Interviewer: What surface does this binder cover?

Designer: A mostly helical face of a carboxymuconolactone decarboxylase family protein, with lysines, an arginine and exposed hydrophobic groups in one part and an alanine-rich stretch in another. The structures and binding effects, however plausible, are all computed rather than measured.

Interviewer: The target sequence is: MHANRPFIDKANPEIYKAAVTAAQTTRKAAVAAGLDVALIELVNSRVSQMNRCHTCLSIHVPAARKAGVDQLKLDILSAWRHAEIFSDVERSALLLAESLTDLSVPVDHEAVAAEVGQHLSTEQISAIEWVVTLINAFNRISIASNHPTVGGKQLAAMLAAGGGAPPSSGGSAAASGGGSTSGGSAGTRAAEG

The starting minibinder, 82 residues long, is: SNYEELRRLIEELMEAVDDPGEADVRRLVMLNGSSLYAAPPSDYDKIRQELRKDVEDLVPDPEKVEEVVEKFNAIADFLESQ

Each design is compared with the incumbent, the best so far. How does binding shift, if at all, with L31Y?

Designer: Predicted binding shifts sharply upward, and this design becomes the incumbent. In binder helix 2, Leu31 touches only the target's Tyr16. Tyrosine keeps that contact, reaches target Asp9, Lys10 and Lys17, and makes a backbone hydrogen bond to Lys10. The binder settles differently, and its Ser34 also bonds to that lysine. A larger ring with a polar tip seems to suit this partly aromatic, partly charged patch.

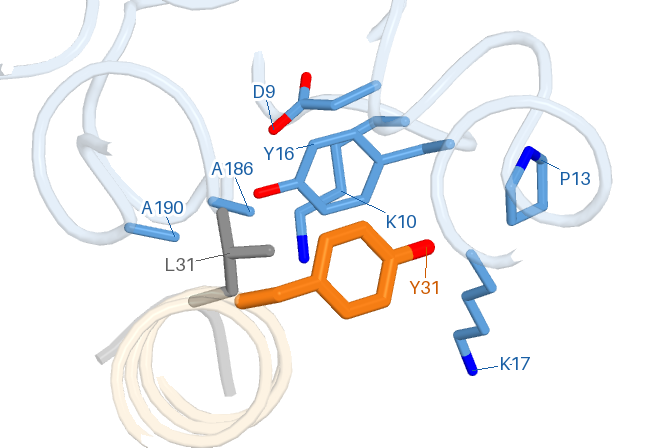
L31Y, with the old side chain gray, the new one orange, and target residues including Asp9, Lys10, Tyr16 and Lys17 blue. Only one of the repeated predictions is pictured each time, with dashes for its possible hydrogen bonds; only those that persist from model to model count as bonds in the text.

Interviewer: Should I expect L28R to boost binding?

Designer: No, expect a steep decline. Leu28, in binder helix 2, rests against the target's Val20, and with arginine no reliable binding arrangement emerges. A charged group probably fits poorly on that hydrophobic spot.

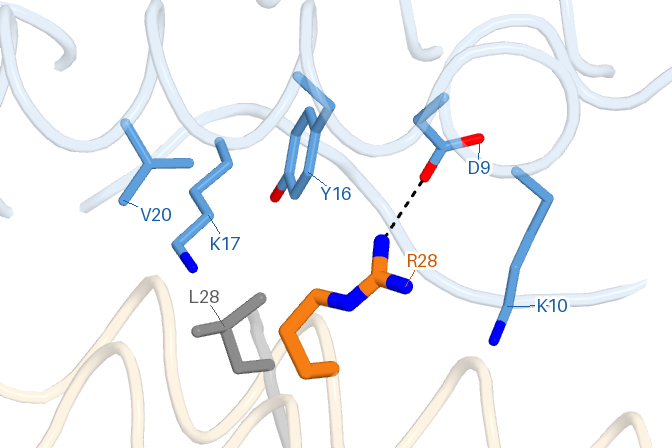
L28R, with target Tyr16, Lys17 and Val20.

Interviewer: Choose one label for D54Q: beneficial, detrimental or neutral.

Designer: Strongly detrimental, by prediction. Asp54, in binder helix 3, forms a salt bridge with the target's Lys17. Glutamine is polar but uncharged, and the design cannot be placed on the target with confidence, which suggests that the charge pairing matters.

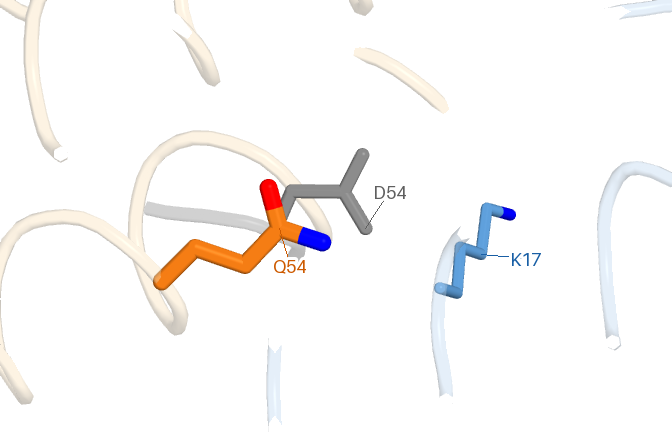
D54Q, with target Lys17.

Interviewer: Evaluate the effect of R27M on affinity.

Designer: Computed affinity decreases. The binder's Arg27, in helix 2, lies against target Phe138 and hydrogen-bonds to target His60. Methionine preserves only the packing. The binder also moves, and its Asp24 loses a salt bridge to the target's own Arg27, so the cost may extend beyond one hydrogen bond.

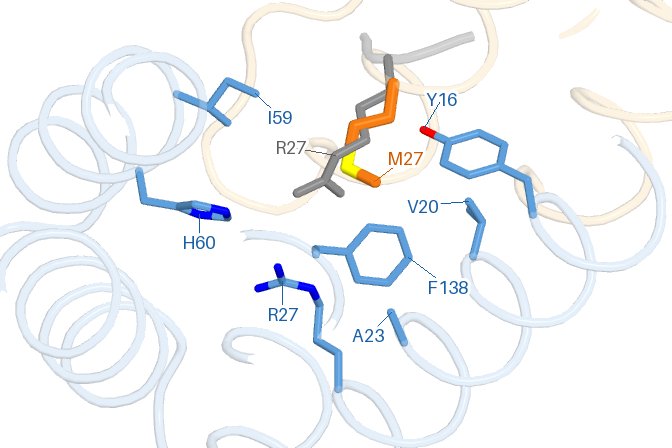
R27M, with target Arg27, Ile59, His60 and Phe138.

Interviewer: Does D24E make the binder stick better?

Designer: Yes, it improves predicted binding, and the incumbent is now L31Y/D24E. In binder helix 2, glutamate keeps aspartate's salt bridge to target Arg27 and its contacts with target Ala23 and Gln24. It gives up a hydrogen bond to the Gln24 backbone but reaches target Val20. The extra methylene plausibly adds packing while preserving the charge, though contacts along binder helix 1 rearrange too.

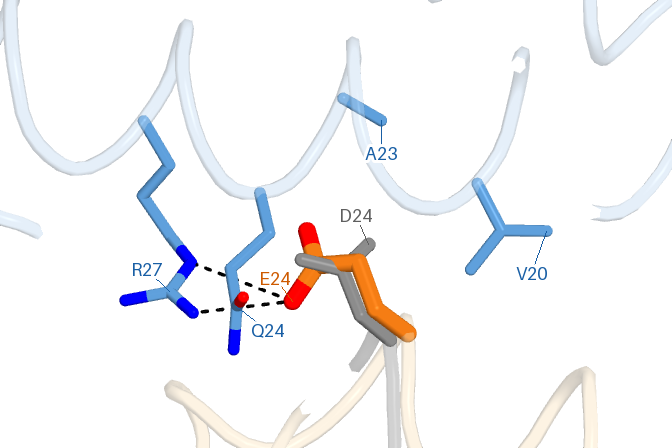
D24E, with target Val20, Ala23, Gln24 and Arg27.

Interviewer: Which way, if any, does A23S shift binding?

Designer: Modelled binding hardly shifts, so the incumbent stays. The binder's Ala23, in helix 2, only grazes target Ile59 and His60. Serine brushes those and target Glu41, apparently too lightly to matter.

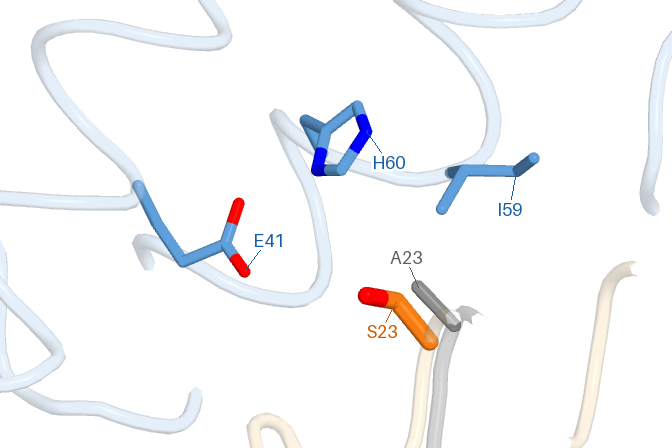
A23S, with target Glu41, Ile59 and His60.

Interviewer: Is a boost likely from Y31R?

Designer: No, expect a large drop. The binder's Tyr31 spans target Asp9, Lys10, Tyr16 and Lys17, whereas the arginine design finds no dependable placement. Losing the ring and bringing a positive charge near the lysines could both contribute.

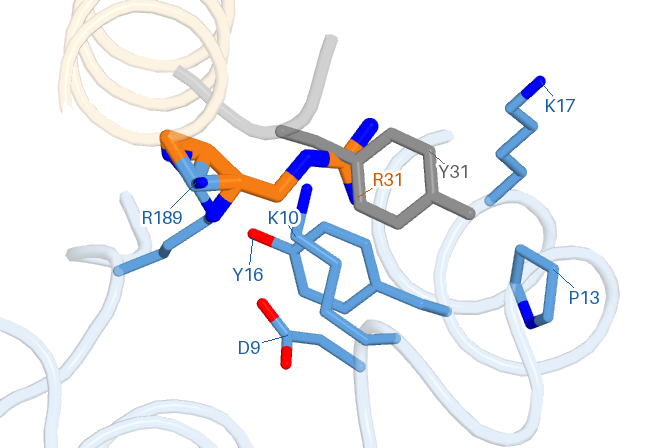
Y31R, with target Asp9, Lys10, Tyr16 and Lys17.

Interviewer: Is Y31H beneficial, detrimental or neutral?

Designer: Detrimental in the predictions. Histidine retains tyrosine's contacts with target Asp9, Lys10 and Tyr16, and even adds a hydrogen bond to Asp9, but no longer reaches Lys17. Taken with leucine and arginine, this suggests that the site rewards a broad aromatic ring more than an extra hydrogen bond.

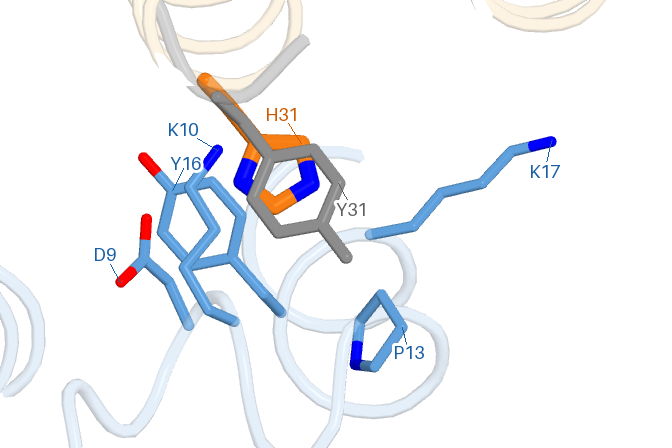
Y31H, with target Asp9, Lys10, Tyr16 and Lys17.

Interviewer: What does L58Y do to affinity?

Designer: Predicted affinity falls a long way. Leu58, in binder helix 3, touches target Gln24 and makes a backbone hydrogen bond to it. Tyrosine lacks that bond, but contacts target Val20, Thr21 and Gln24 and hydrogen-bonds to Thr21, while binder helix 1 changes its footing. The contacts don't readily explain so large a loss.

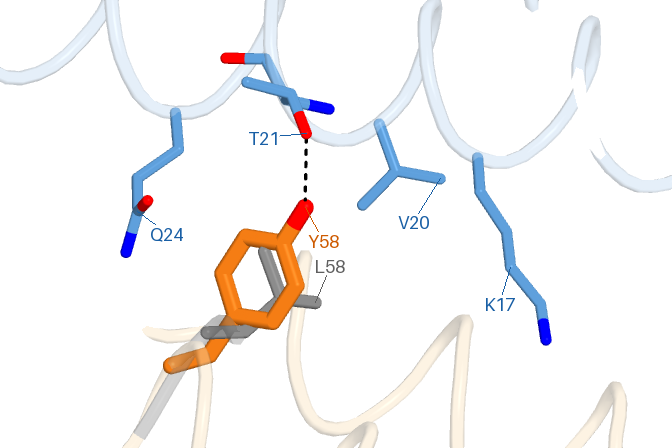
L58Y, with target Val20, Thr21 and Gln24.

Interviewer: Does D54L help the binder hold on?

Designer: No, it makes computed binding much worse. Leucine cannot replace the salt bridge from binder Asp54 to target Lys17, and no convincing complex emerges. Since polar and hydrophobic replacements both fare badly, the missing negative charge is the likeliest cause.

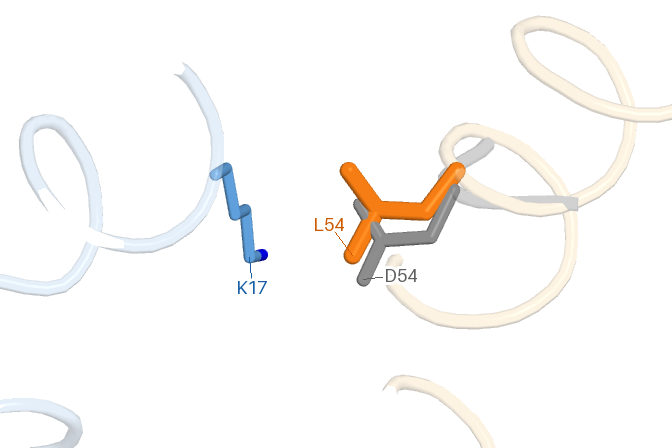
D54L laid onto the earlier design's pose, with target Lys17.

Interviewer: How does binding shift, if at all, with Y37D?

Designer: It stays about level in the predictions. Tyr37, in binder helix 2, touches target Gly163 and Ala190, while aspartate merely skims target Gly162 and Gly163. The ring's contacts with this probably flexible region seem to contribute little. The incumbent keeps tyrosine.

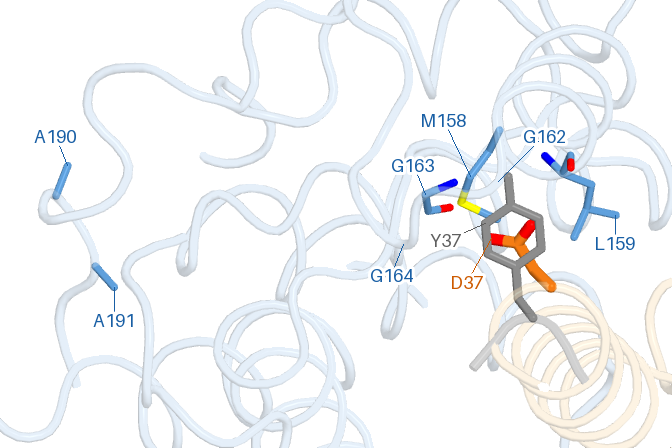
Y37D, with target Gly162, Gly163 and Ala190.

Interviewer: Should I expect a boost from I10A?

Designer: Yes, a boost is predicted, and the substitution joins the incumbent. Ile10, in binder helix 1, contacts target Ala156 and Leu159. Alanine sits against target Gly152, Leu155 and Ala156. As the binder adjusts, its Tyr3 and Leu6 gain contact with Ala156, and Leu6 with Leu159, although some other contacts go. A small side chain may let the two helices nest more comfortably.

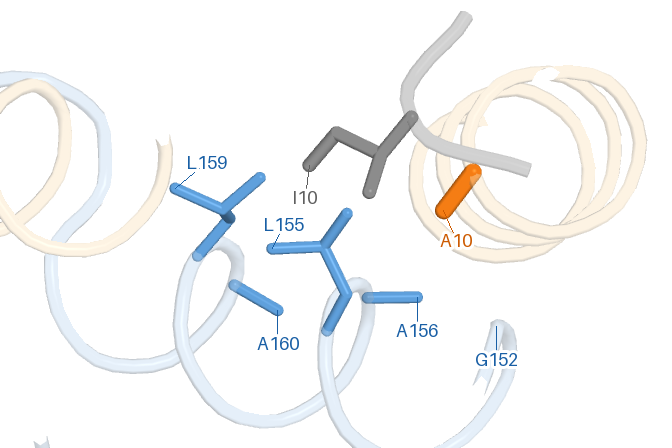
I10A, with target Gly152, Leu155, Ala156 and Leu159.

Interviewer: Which label fits A23S on this incumbent?

Designer: Neutral again, as modelled, so alanine stays. Where binder Ala23 skims target Ile59 and His60, serine now hydrogen-bonds to target Glu41. That bond may only repay the cost of taking both groups away from water.

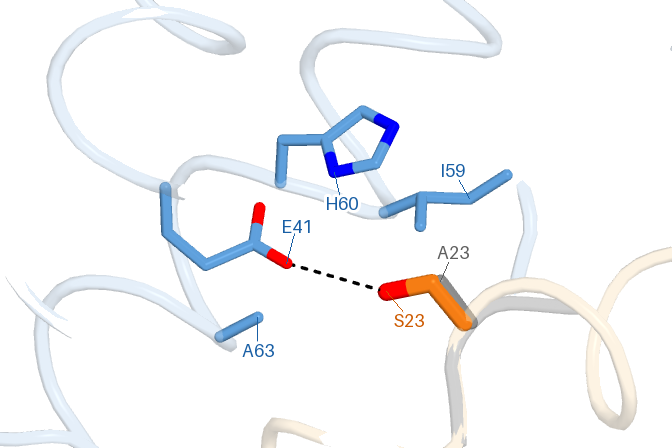
A23S, with target Glu41, Ile59, His60 and Ala63.

Interviewer: How do you assess the effect of E24F on affinity?

Designer: Expected affinity decreases greatly. The binder's Glu24 pairs with target Arg27 and lies against target Val20, Ala23 and Gln24. Phenylalanine makes no consistent contact, and the binder adopts a different pose. Both acids tried here form the salt bridge, so it probably helps set the binder's position.

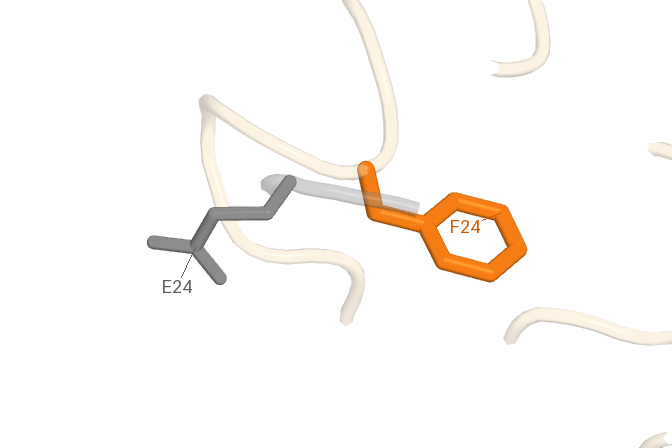
E24F, with the previous binder laid onto the new pose.

Interviewer: Does the binder stick better with L79I?

Designer: No, predicted binding stays roughly where it is, and leucine is kept. Either side chain, in binder helix 4, meets target Leu159, so this hydrophobic contact appears to tolerate a change in branching.

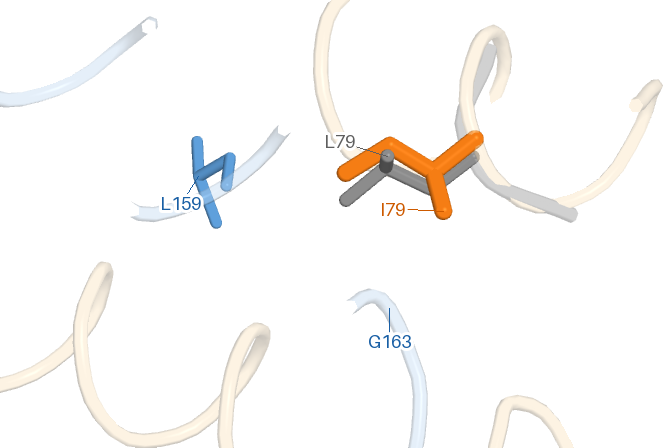
L79I, with target Leu159 and Gly163.

Interviewer: Does Y37F shift binding at all?

Designer: Not appreciably in the model, so the incumbent stands. Binder Tyr37 now lies against target Met158, Ala161 and Gly162. Phenylalanine keeps those contacts and adds target Leu159. The hydroxyl looks dispensable, in keeping with this position's tolerance of aspartate.

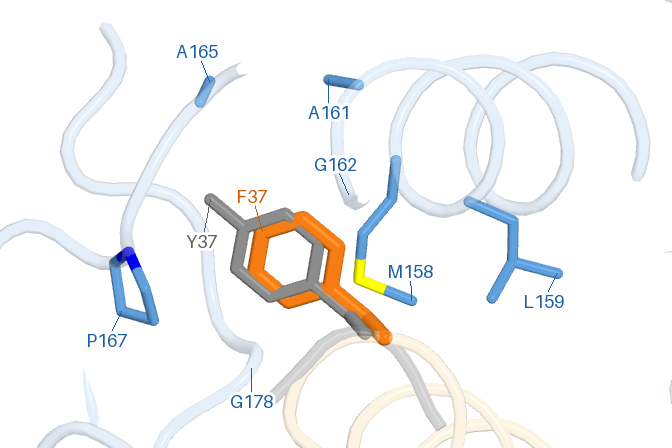
Y37F, with target Met158, Leu159, Ala161 and Gly162.

Interviewer: Would you expect L36E to boost binding?

Designer: No, I expect a severe decline. Leu36, in binder helix 2, has only glancing contact with target Leu159 and Gly164, yet glutamate leaves the binder without a trustworthy placement. Those contacts don't explain it, though a charge here might disturb the binder's own packing.

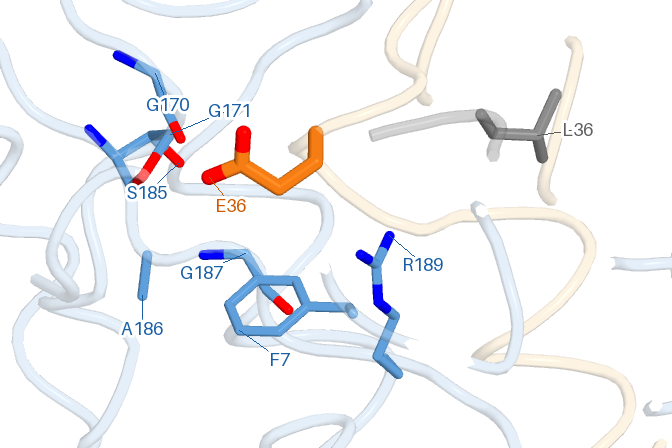
L36E laid onto the earlier design's pose, with target residues including Phe7, Ser185 and Arg189.

Interviewer: Which design comes out best overall?

Designer: L31Y/D24E/I10A, which is predicted to bind far better than the start and has a confidently modelled interface. Its sequence is: SNYEELRRLAEELMEAVDDPGEAEVRRLVMYNGSSLYAAPPSDYDKIRQELRKDVEDLVPDPEKVEEVVEKFNAIADFLESQ

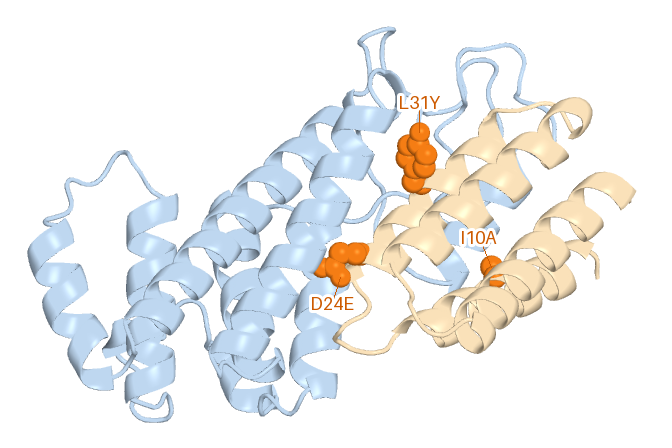
The whole complex, with the target pale blue, the binder pale orange, and binder Ala10, Glu24 and Tyr31 as orange spheres.

Interviewer: So what does this target want from a binder?

Designer: The predictions favor tyrosine at binder position 31, covering target Asp9, Lys10, Tyr16 and Lys17. They favor acids facing the target's positive charges, with Glu24 opposite target Arg27 and Asp54 opposite target Lys17. They also prefer the binder's Arg27 for bonding to target His60, its Leu28 against target Val20, and its small Ala10 against the alanine-rich helix. Binder positions 23, 37 and 79 tolerate the substitutions tried, without gain.

They argue against removing either acid's charge, putting arginine at binder position 28 or glutamate at 36, replacing the binder's Tyr31, or enlarging its Leu58 to tyrosine. Added contacts alone do not reliably improve predicted binding; the size and charge of each side chain need to suit the patch it faces.